Q: What chemical problem does this site on the cereblon homolog from Apocrita pose?

A: It mixes greasy and aromatic side chains with polar groups on strands and loops. A binder must cover the former without stranding the latter, which lose their water when buried. All structures and outcomes here are computed, and none is measured.

Q: The target sequence is: MWQTVVCCLLNYSPMGSKHLFDTTTSYILCRRCGADLADTKHIINHLSPEANIAINQTIFEQKDVAVQVFSNSLGIKFYSISFSNTKCTAINNWQQNFTWYPGYAWKPCICKQCGVHHGWVFEPIESIDFNPNQPSKKGFFVLKLAFLLNKKFADSLIVVPKSYMN

The starting nanobody is: QVQLVETGGGLVQAGGSLRLSCAASGNVSSIYLMGWYRQAPGKQRELVAAITILRTANYADSVQGRFTISRDNAKNAVYLQMNSLTPEDTAVYFCNAFDLGESPSSPYEQYWGQGTQVTVSS

Structure prediction before any mutation:
Amino acid sequence: MWQTVVCCLLNYSPMGSKHLFDTTTSYILCRRCGADLADTKHIINHLSPEANIAINQTIFEQKDVAVQVFSNSLGIKFYSISFSNTKCTAINNWQQNFTWYPGYAWKPCICKQCGVHHGWVFEPIESIDFNPNQPSKKGFFVLKLAFLLNKKFADSLIVVPKSYMN
Amino acid sequence: QVQLVETGGGLVQAGGSLRLSCAASGNVSSIYLMGWYRQAPGKQRELVAAITILRTANYADSVQGRFTISRDNAKNAVYLQMNSLTPEDTAVYFCNAFDLGESPSSPYEQYWGQGTQVTVSS
Repeated sequence: MWQTVVCCLLNYSPMGSKHLFDTTTSYILCRRCGADLADTKHIINHLSPEANIAINQTIFEQKDVAVQVFSNSLGIKFYSISFSNTKCTAINNWQQNFTWYPGYAWKPCICKQCGVHHGWVFEPIESIDFNPNQPSKKGFFVLKLAFLLNKKFADSLIVVPKSYMN
Repeated sequence: QVQLVETGGGLVQAGGSLRLSCAASGNVSSIYLMGWYRQAPGKQRELVAAITILRTANYADSVQGRFTISRDNAKNAVYLQMNSLTPEDTAVYFCNAFDLGESPSSPYEQYWGQGTQVTVSS
């Protein structure tokens, strides 16, 4: 069971509604507000020396995903996966201090819609001056699992309520 | 340590308006989310409105269309314009903010103001 990071200002159901005629998609949604966040095809395994452990899991219908476990300074653990590309919106200036990836600067990133802190963006230090606001193609994202929702799972819940008409 | 200082509460007649202000002071890193909660006597505290550092705003259903939240990122300040007030809006209003730490491993810090009383007379 992963750590729930408290972002208490917004008490939103993370679930959205979709019509049953939608075909299978590979989207990951913001669990707080249902906004589109990432495509599962962009999941990557980019291990950090700062992670406590990496656990090989099948998640979001992808095999061999490295789930990295990090701890904060209070000892609270959280689970993350990495992406080459997401809609997680970077904020603040690039920071080099305390990076999880030597040679990379980092920014926090949030859901553009509801503001929940999803995780971090990492960018090679040599390219941050040329990419002051957005990561380049050489950058990547590390997102907390606790605020991610599989769109396929959300769609299956919608189907179940429609069977009420028996 | 961050302190939130609220101003702008008071007594107003139904149909009137008030503007609440809150500014963060102290050793501030990055306040990525600010907002207002309220608590009426005998009730649980409830979210009124929140605004991200990107200025995306969210409102409780009970205040949508009557209240407007805004922020000044340079001042780390948040504002709540309250129009068309009714007696049901009578409560203590609390400023709330979330600050990010200096590293990815740092805990996220939540701060609360002391609260400011809003009283709407019928």

Where do they meet?

A: With each chain numbered sequentially, the binder's CDR1 lies by target Asn92, Ile110 and His117, and CDR2 spans Thr89, Ile91 and Lys112 to Gly115. CDR3 reaches His117 and the target's aromatic cluster of Phe98, Trp100, Trp106 and Trp120. Each trial mutates the parent, the best design so far.

Q: How does F98I+Y108W bind compared with the parent?

A: More weakly, by prediction. In CDR3, binder Phe98 has no stable contact, while Tyr108 rests on target His117 and hydrogen-bonds to it. The variant has no reliable pose, so losing that hydroxyl is only a possible cause.

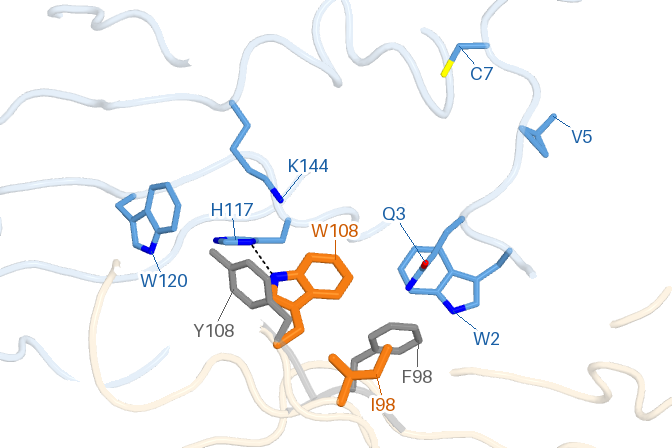
F98I+Y108W near target His117, Trp120 and Lys144, with old side chains gray, new ones orange and target residues blue. In every panel, a dashed line is a polar contact in that particular model; some don't hold up in repeat predictions, and the text doesn't count them.

Q: Is Y32W+Y108F better, worse or a tie?

A: Far worse in the model. The binder's CDR1 Tyr32 lies against target Ile110 and His117. Tryptophan adds bulk there while Phe108 drops the hydroxyl that bonds to His117, but with the pose uncertain, neither can be singled out.

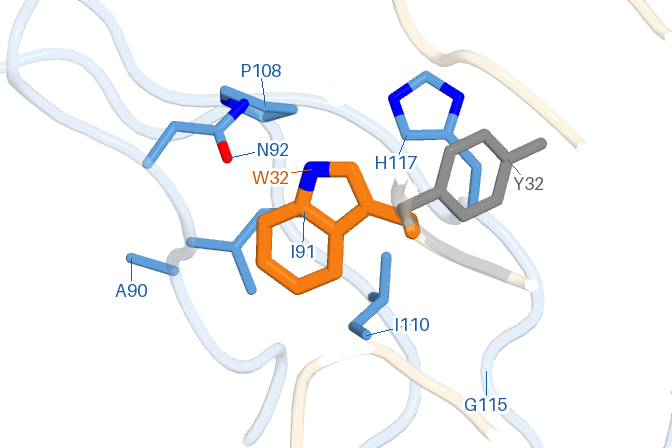
Y32W, overlaid on the parent's pose, near target Ile110 and His117.

Q: What is the verdict on S103F: tighter, looser or the same?

A: Looser, as predicted. The binder's small CDR3 Ser103 nestles against target Phe98. The variant cannot be placed confidently, which suggests a ring is hard to accommodate here.

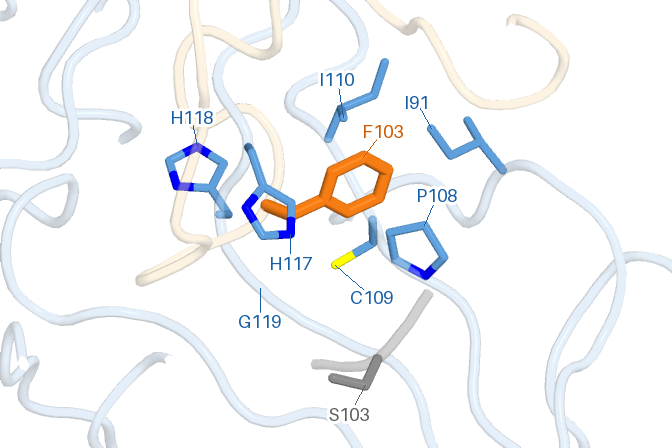
S103F, overlaid on the parent's pose, with target Pro108, Ile110 and His117.

Q: Does L33N+R55L outperform the parent?

A: Yes, it is predicted to, and it becomes the parent. In CDR1, binder Leu33 has no lasting contact, whereas Asn33 hydrogen-bonds to the backbone of target Gly115. CDR2 position 55 holds no steady contact either way. Binder Tyr32 also gains target Ile91, while Ser30 loses its bond to target Asn92. The new amide bond is a plausible cause, though it is not isolated.

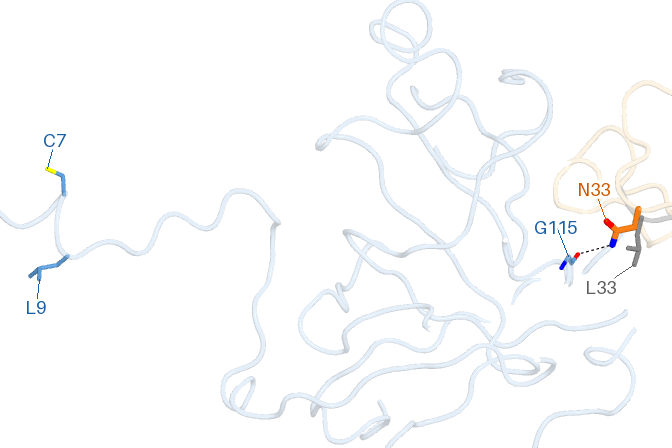
L33N beside target Gly115.

Q: Is L54R+S103F likely to reinforce the interaction?

A: No, it is expected to undermine it severely. The binder's CDR2 Leu54 sits among target Thr89, Ile91, Ile110 and Lys112, a largely greasy patch where positive charge seems ill suited. No dependable pose emerges, however, and S103F already hurts alone.

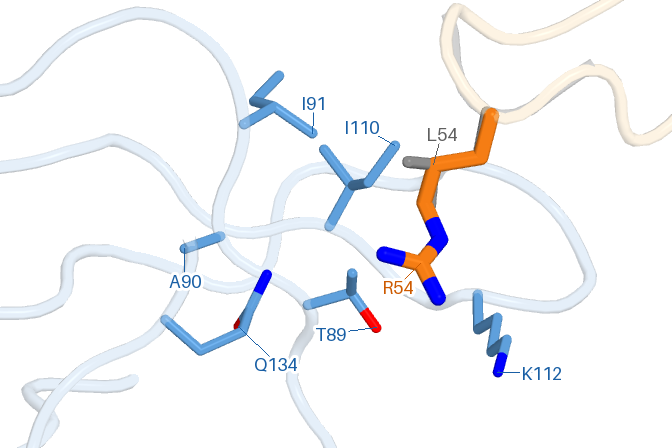
L54R, overlaid on the parent's pose, among target Thr89, Ile91, Ile110 and Lys112.

Q: How does F98E compare?

A: It is predicted to bind more tightly and is carried forward. Neither phenylalanine nor glutamate at this binder CDR3 position touches the target consistently, so the contacts do not explain the gain.

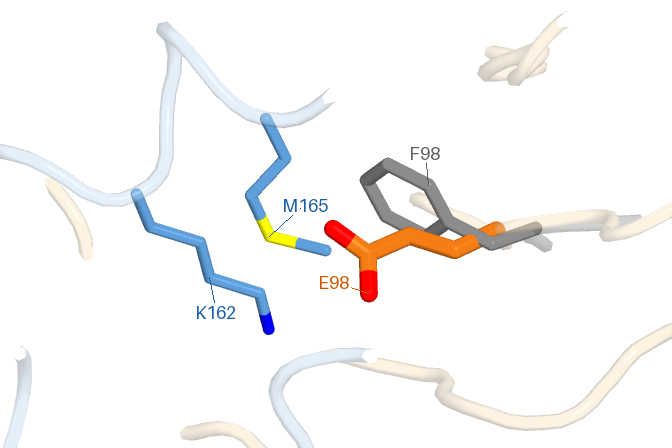
F98E with target Lys162 and Met165.

Q: Better, worse or tied for T52N+E98R?

A: Much worse, by prediction. The binder's CDR2 Thr52 rests on target Gly115; Asn52 instead bonds to the Cys114 backbone, and the pose shifts. Binder Tyr32 trades target Ile91 and His117 for a bond to the Gly115 backbone, which Asn33 loses. Binder Arg98 reverses a charge without gaining stable contact. Either mutation could be responsible.

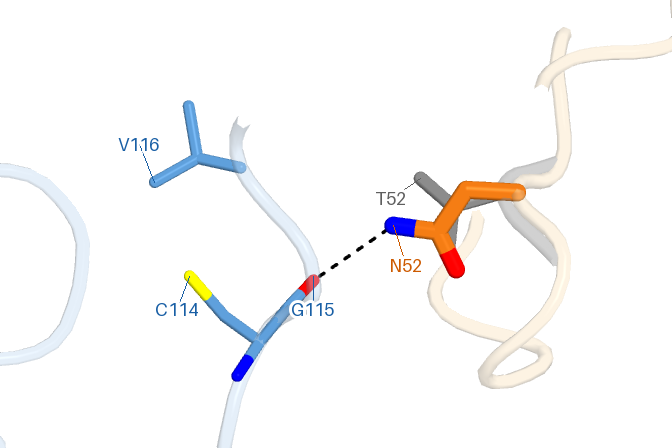
T52N near target Cys114 and Gly115, with the old binder overlaid on the new pose.

Q: Is S30N tighter, looser or unchanged?

A: Looser in the model. The binder's CDR1 Ser30 has no steady contact in this parent, and Asn30 only grazes target Asn92 and Gln95. The amide may shed water without earning a bond in return.

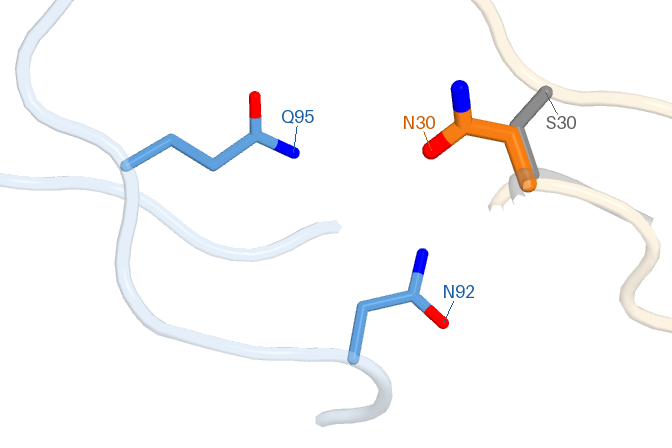
S30N near target Asn92 and Gln95.

Q: Does N33D+L54Q beat the parent?

A: No, its predicted binding falls far short. Binder Asn33 bonds to the target's Gly115 backbone, and aspartate lacks its donor group. Glutamine meanwhile puts a polar tip in binder Leu54's greasy patch. Both explanations are inferences, since the variant's placement is unreliable.

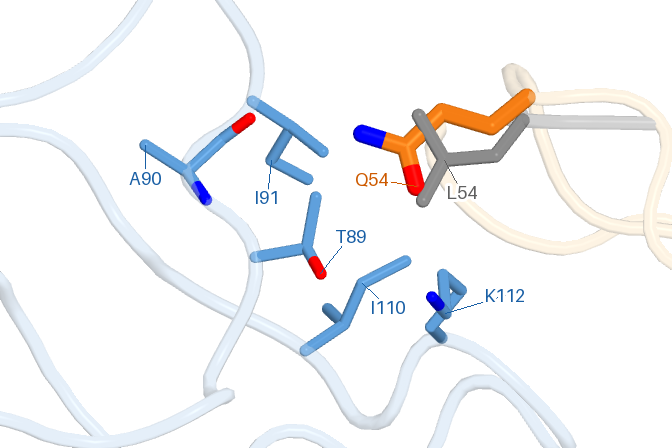
L54Q, overlaid on the parent's pose, among target Thr89, Ile91, Ile110 and Lys112.

Q: Should Y108D strengthen the interaction?

A: Yes, it is predicted to, and it becomes the parent. Binder Tyr108 has by now lost its steady hold on target His117. Asp108 restores both packing and a hydrogen bond, and binder Asn58 gains a bond to target Gln113. A short carboxylate plausibly suits the histidine, especially with target Lys144 nearby.

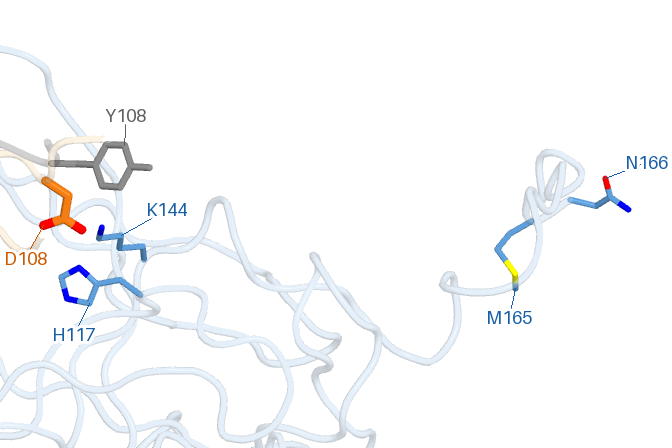
Y108D near target His117 and Lys144.

Q: How does I53Y+D108S bind relative to the parent?

A: Far more weakly, the model predicts. The binder's CDR2 Ile53 leans on target Ile91, where tyrosine may be too large, and Ser108 removes the carboxylate that engages target His117. No trustworthy pose shows which matters more.

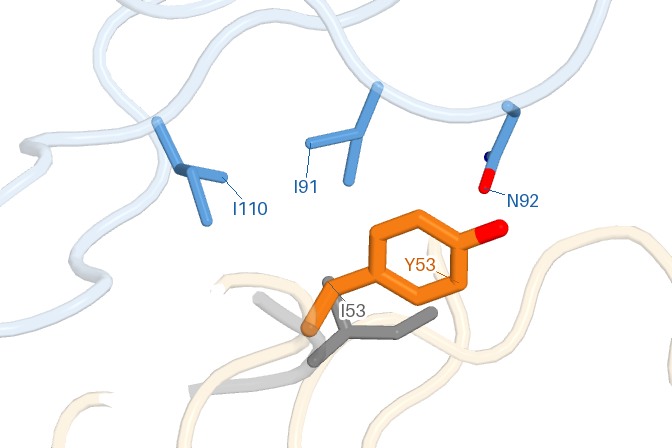
I53Y near target Ile91, Asn92 and Ile110.

Q: Is N58R+P104N better, worse or level?

A: Far worse, as computed. The binder's CDR3 Pro104 packs into the target's aromatic cluster. Asn104 stays against the tryptophans and bonds to target Trp100 and the Phe98 backbone, but binder Ser105 loses its bonds to target Ser73 and Trp100. Proline's rigidity may be what positions that neighbor. By CDR2, binder Arg58 gives up Asn58's bonds to target Gln113, touches Cys114 and approaches the like charge of target Arg32. Both mutations may contribute.

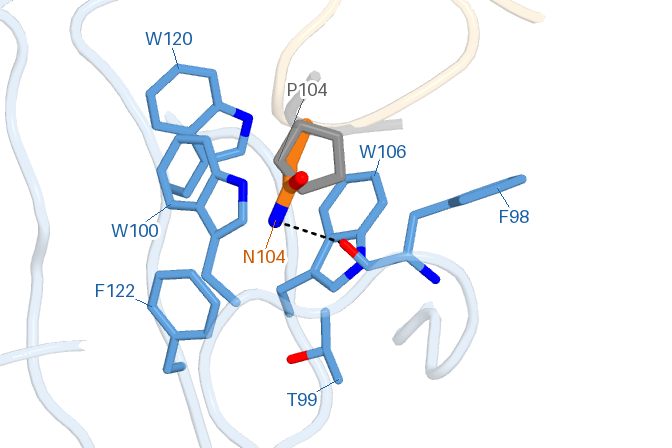
P104N among target Phe98, Trp100, Trp106 and Trp120.

Q: Tighter, looser or the same with L100R+D108N?

A: Much looser, by prediction. The binder's CDR3 Leu100 covers target Pro108 and His117. Arginine puts a charge on that packing surface, while Asn108 neutralizes the binder's nearby acid. Either could be costly, but the pose is too uncertain to tell.

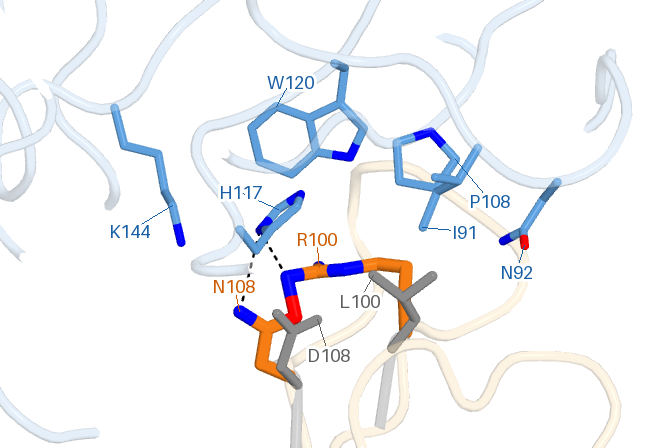
L100R+D108N near target Pro108, His117 and Lys144.

Q: Does S30I+Y32N outperform the parent?

A: Yes, in the model, and both mutations are kept. Binder Ser30 bonds to target Asn92 again in this parent; Ile30 instead packs against Asn92 and Pro108. Binder Asn32 keeps tyrosine's contact with target Ile110, gives up His117 and bonds to the Gly115 backbone. Binder Asp108 gains a salt bridge to target Lys144, while Asn58 loses a bond to Gln113. Added nonpolar cover and a satisfied backbone may both help, but the credit cannot be divided.

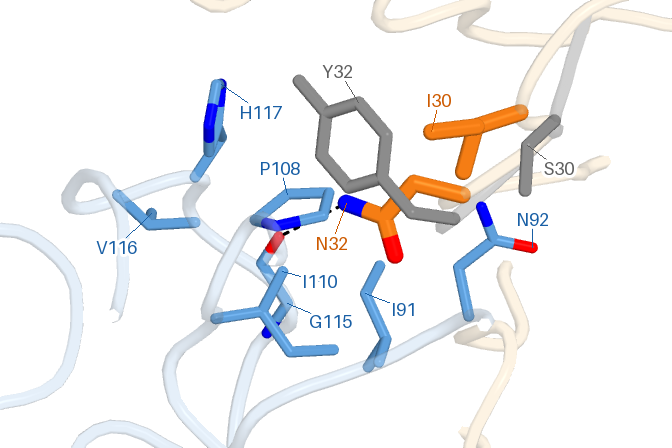
S30I+Y32N near target Asn92, Pro108, Ile110 and Gly115.

Q: Is P107T likely to reinforce binding?

A: No, predicted binding stays about the same, and the parent stands. The binder's CDR3 Pro107 rests on target Leu74, while threonine only brushes Asn72, Ser73 and Leu74. That packing seems to contribute little.

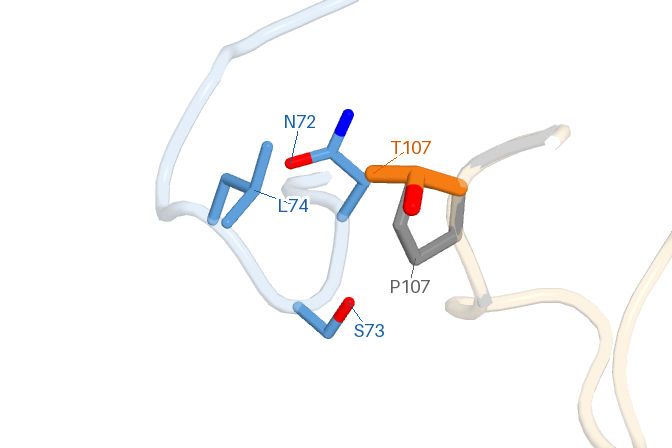
P107T near target Asn72, Ser73 and Leu74.

Q: Which design is best overall?

A: The one carrying S30I+Y32N+L33N+R55L+F98E+Y108D. It is predicted to bind far better than the start, with a confidently modelled interface.

Its sequence is: QVQLVETGGGLVQAGGSLRLSCAASGNVSIINNMGWYRQAPGKQRELVAAITILLTANYADSVQGRFTISRDNAKNAVYLQMNSLTPEDTAVYFCNAEDLGESPSSPDEQYWGQGTQVTVSS

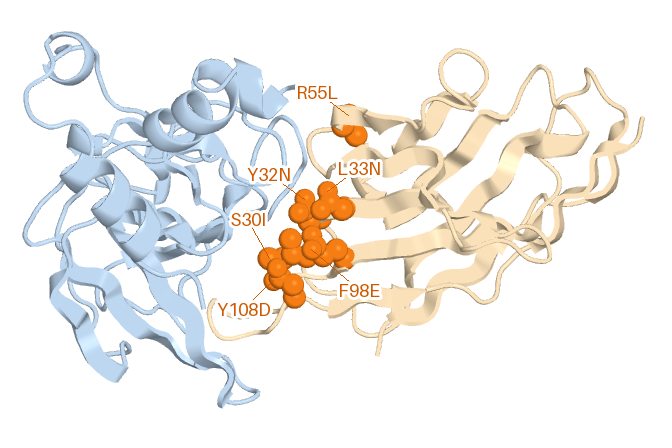
The final complex, with the target pale blue, the binder pale orange and side chains that differ from the start as orange spheres.

Q: What does this target want from a binder?

A: The predictions favor aliphatic side chains at binder positions 30, 53, 54 and 100, covering the target surface around Ile91, Pro108 and Ile110. They favor small amides at binder 32 and 33 for the Gly115 backbone, with Thr52 alongside and Thr56 bonding to the target's Lys112 backbone. In CDR3 they favor a small residue at 103, Pro104 in the aromatic cluster, Ser105 bonding to target Ser73 and Trp100, and aspartate at 108 for target His117 and Lys144. Binder Glu98 helps for unclear reasons, and position 107 tolerates threonine.

They disfavor phenylalanine at binder 103 and asparagine at 30. On the weaker evidence of paired mutations, they also disfavor larger rings at 32 or 53, polar or charged replacements for Leu54, Leu100 or Pro104, and losing the acid at 108. A new hydrogen bond is no guarantee of predicted gain when its neighbors lose theirs.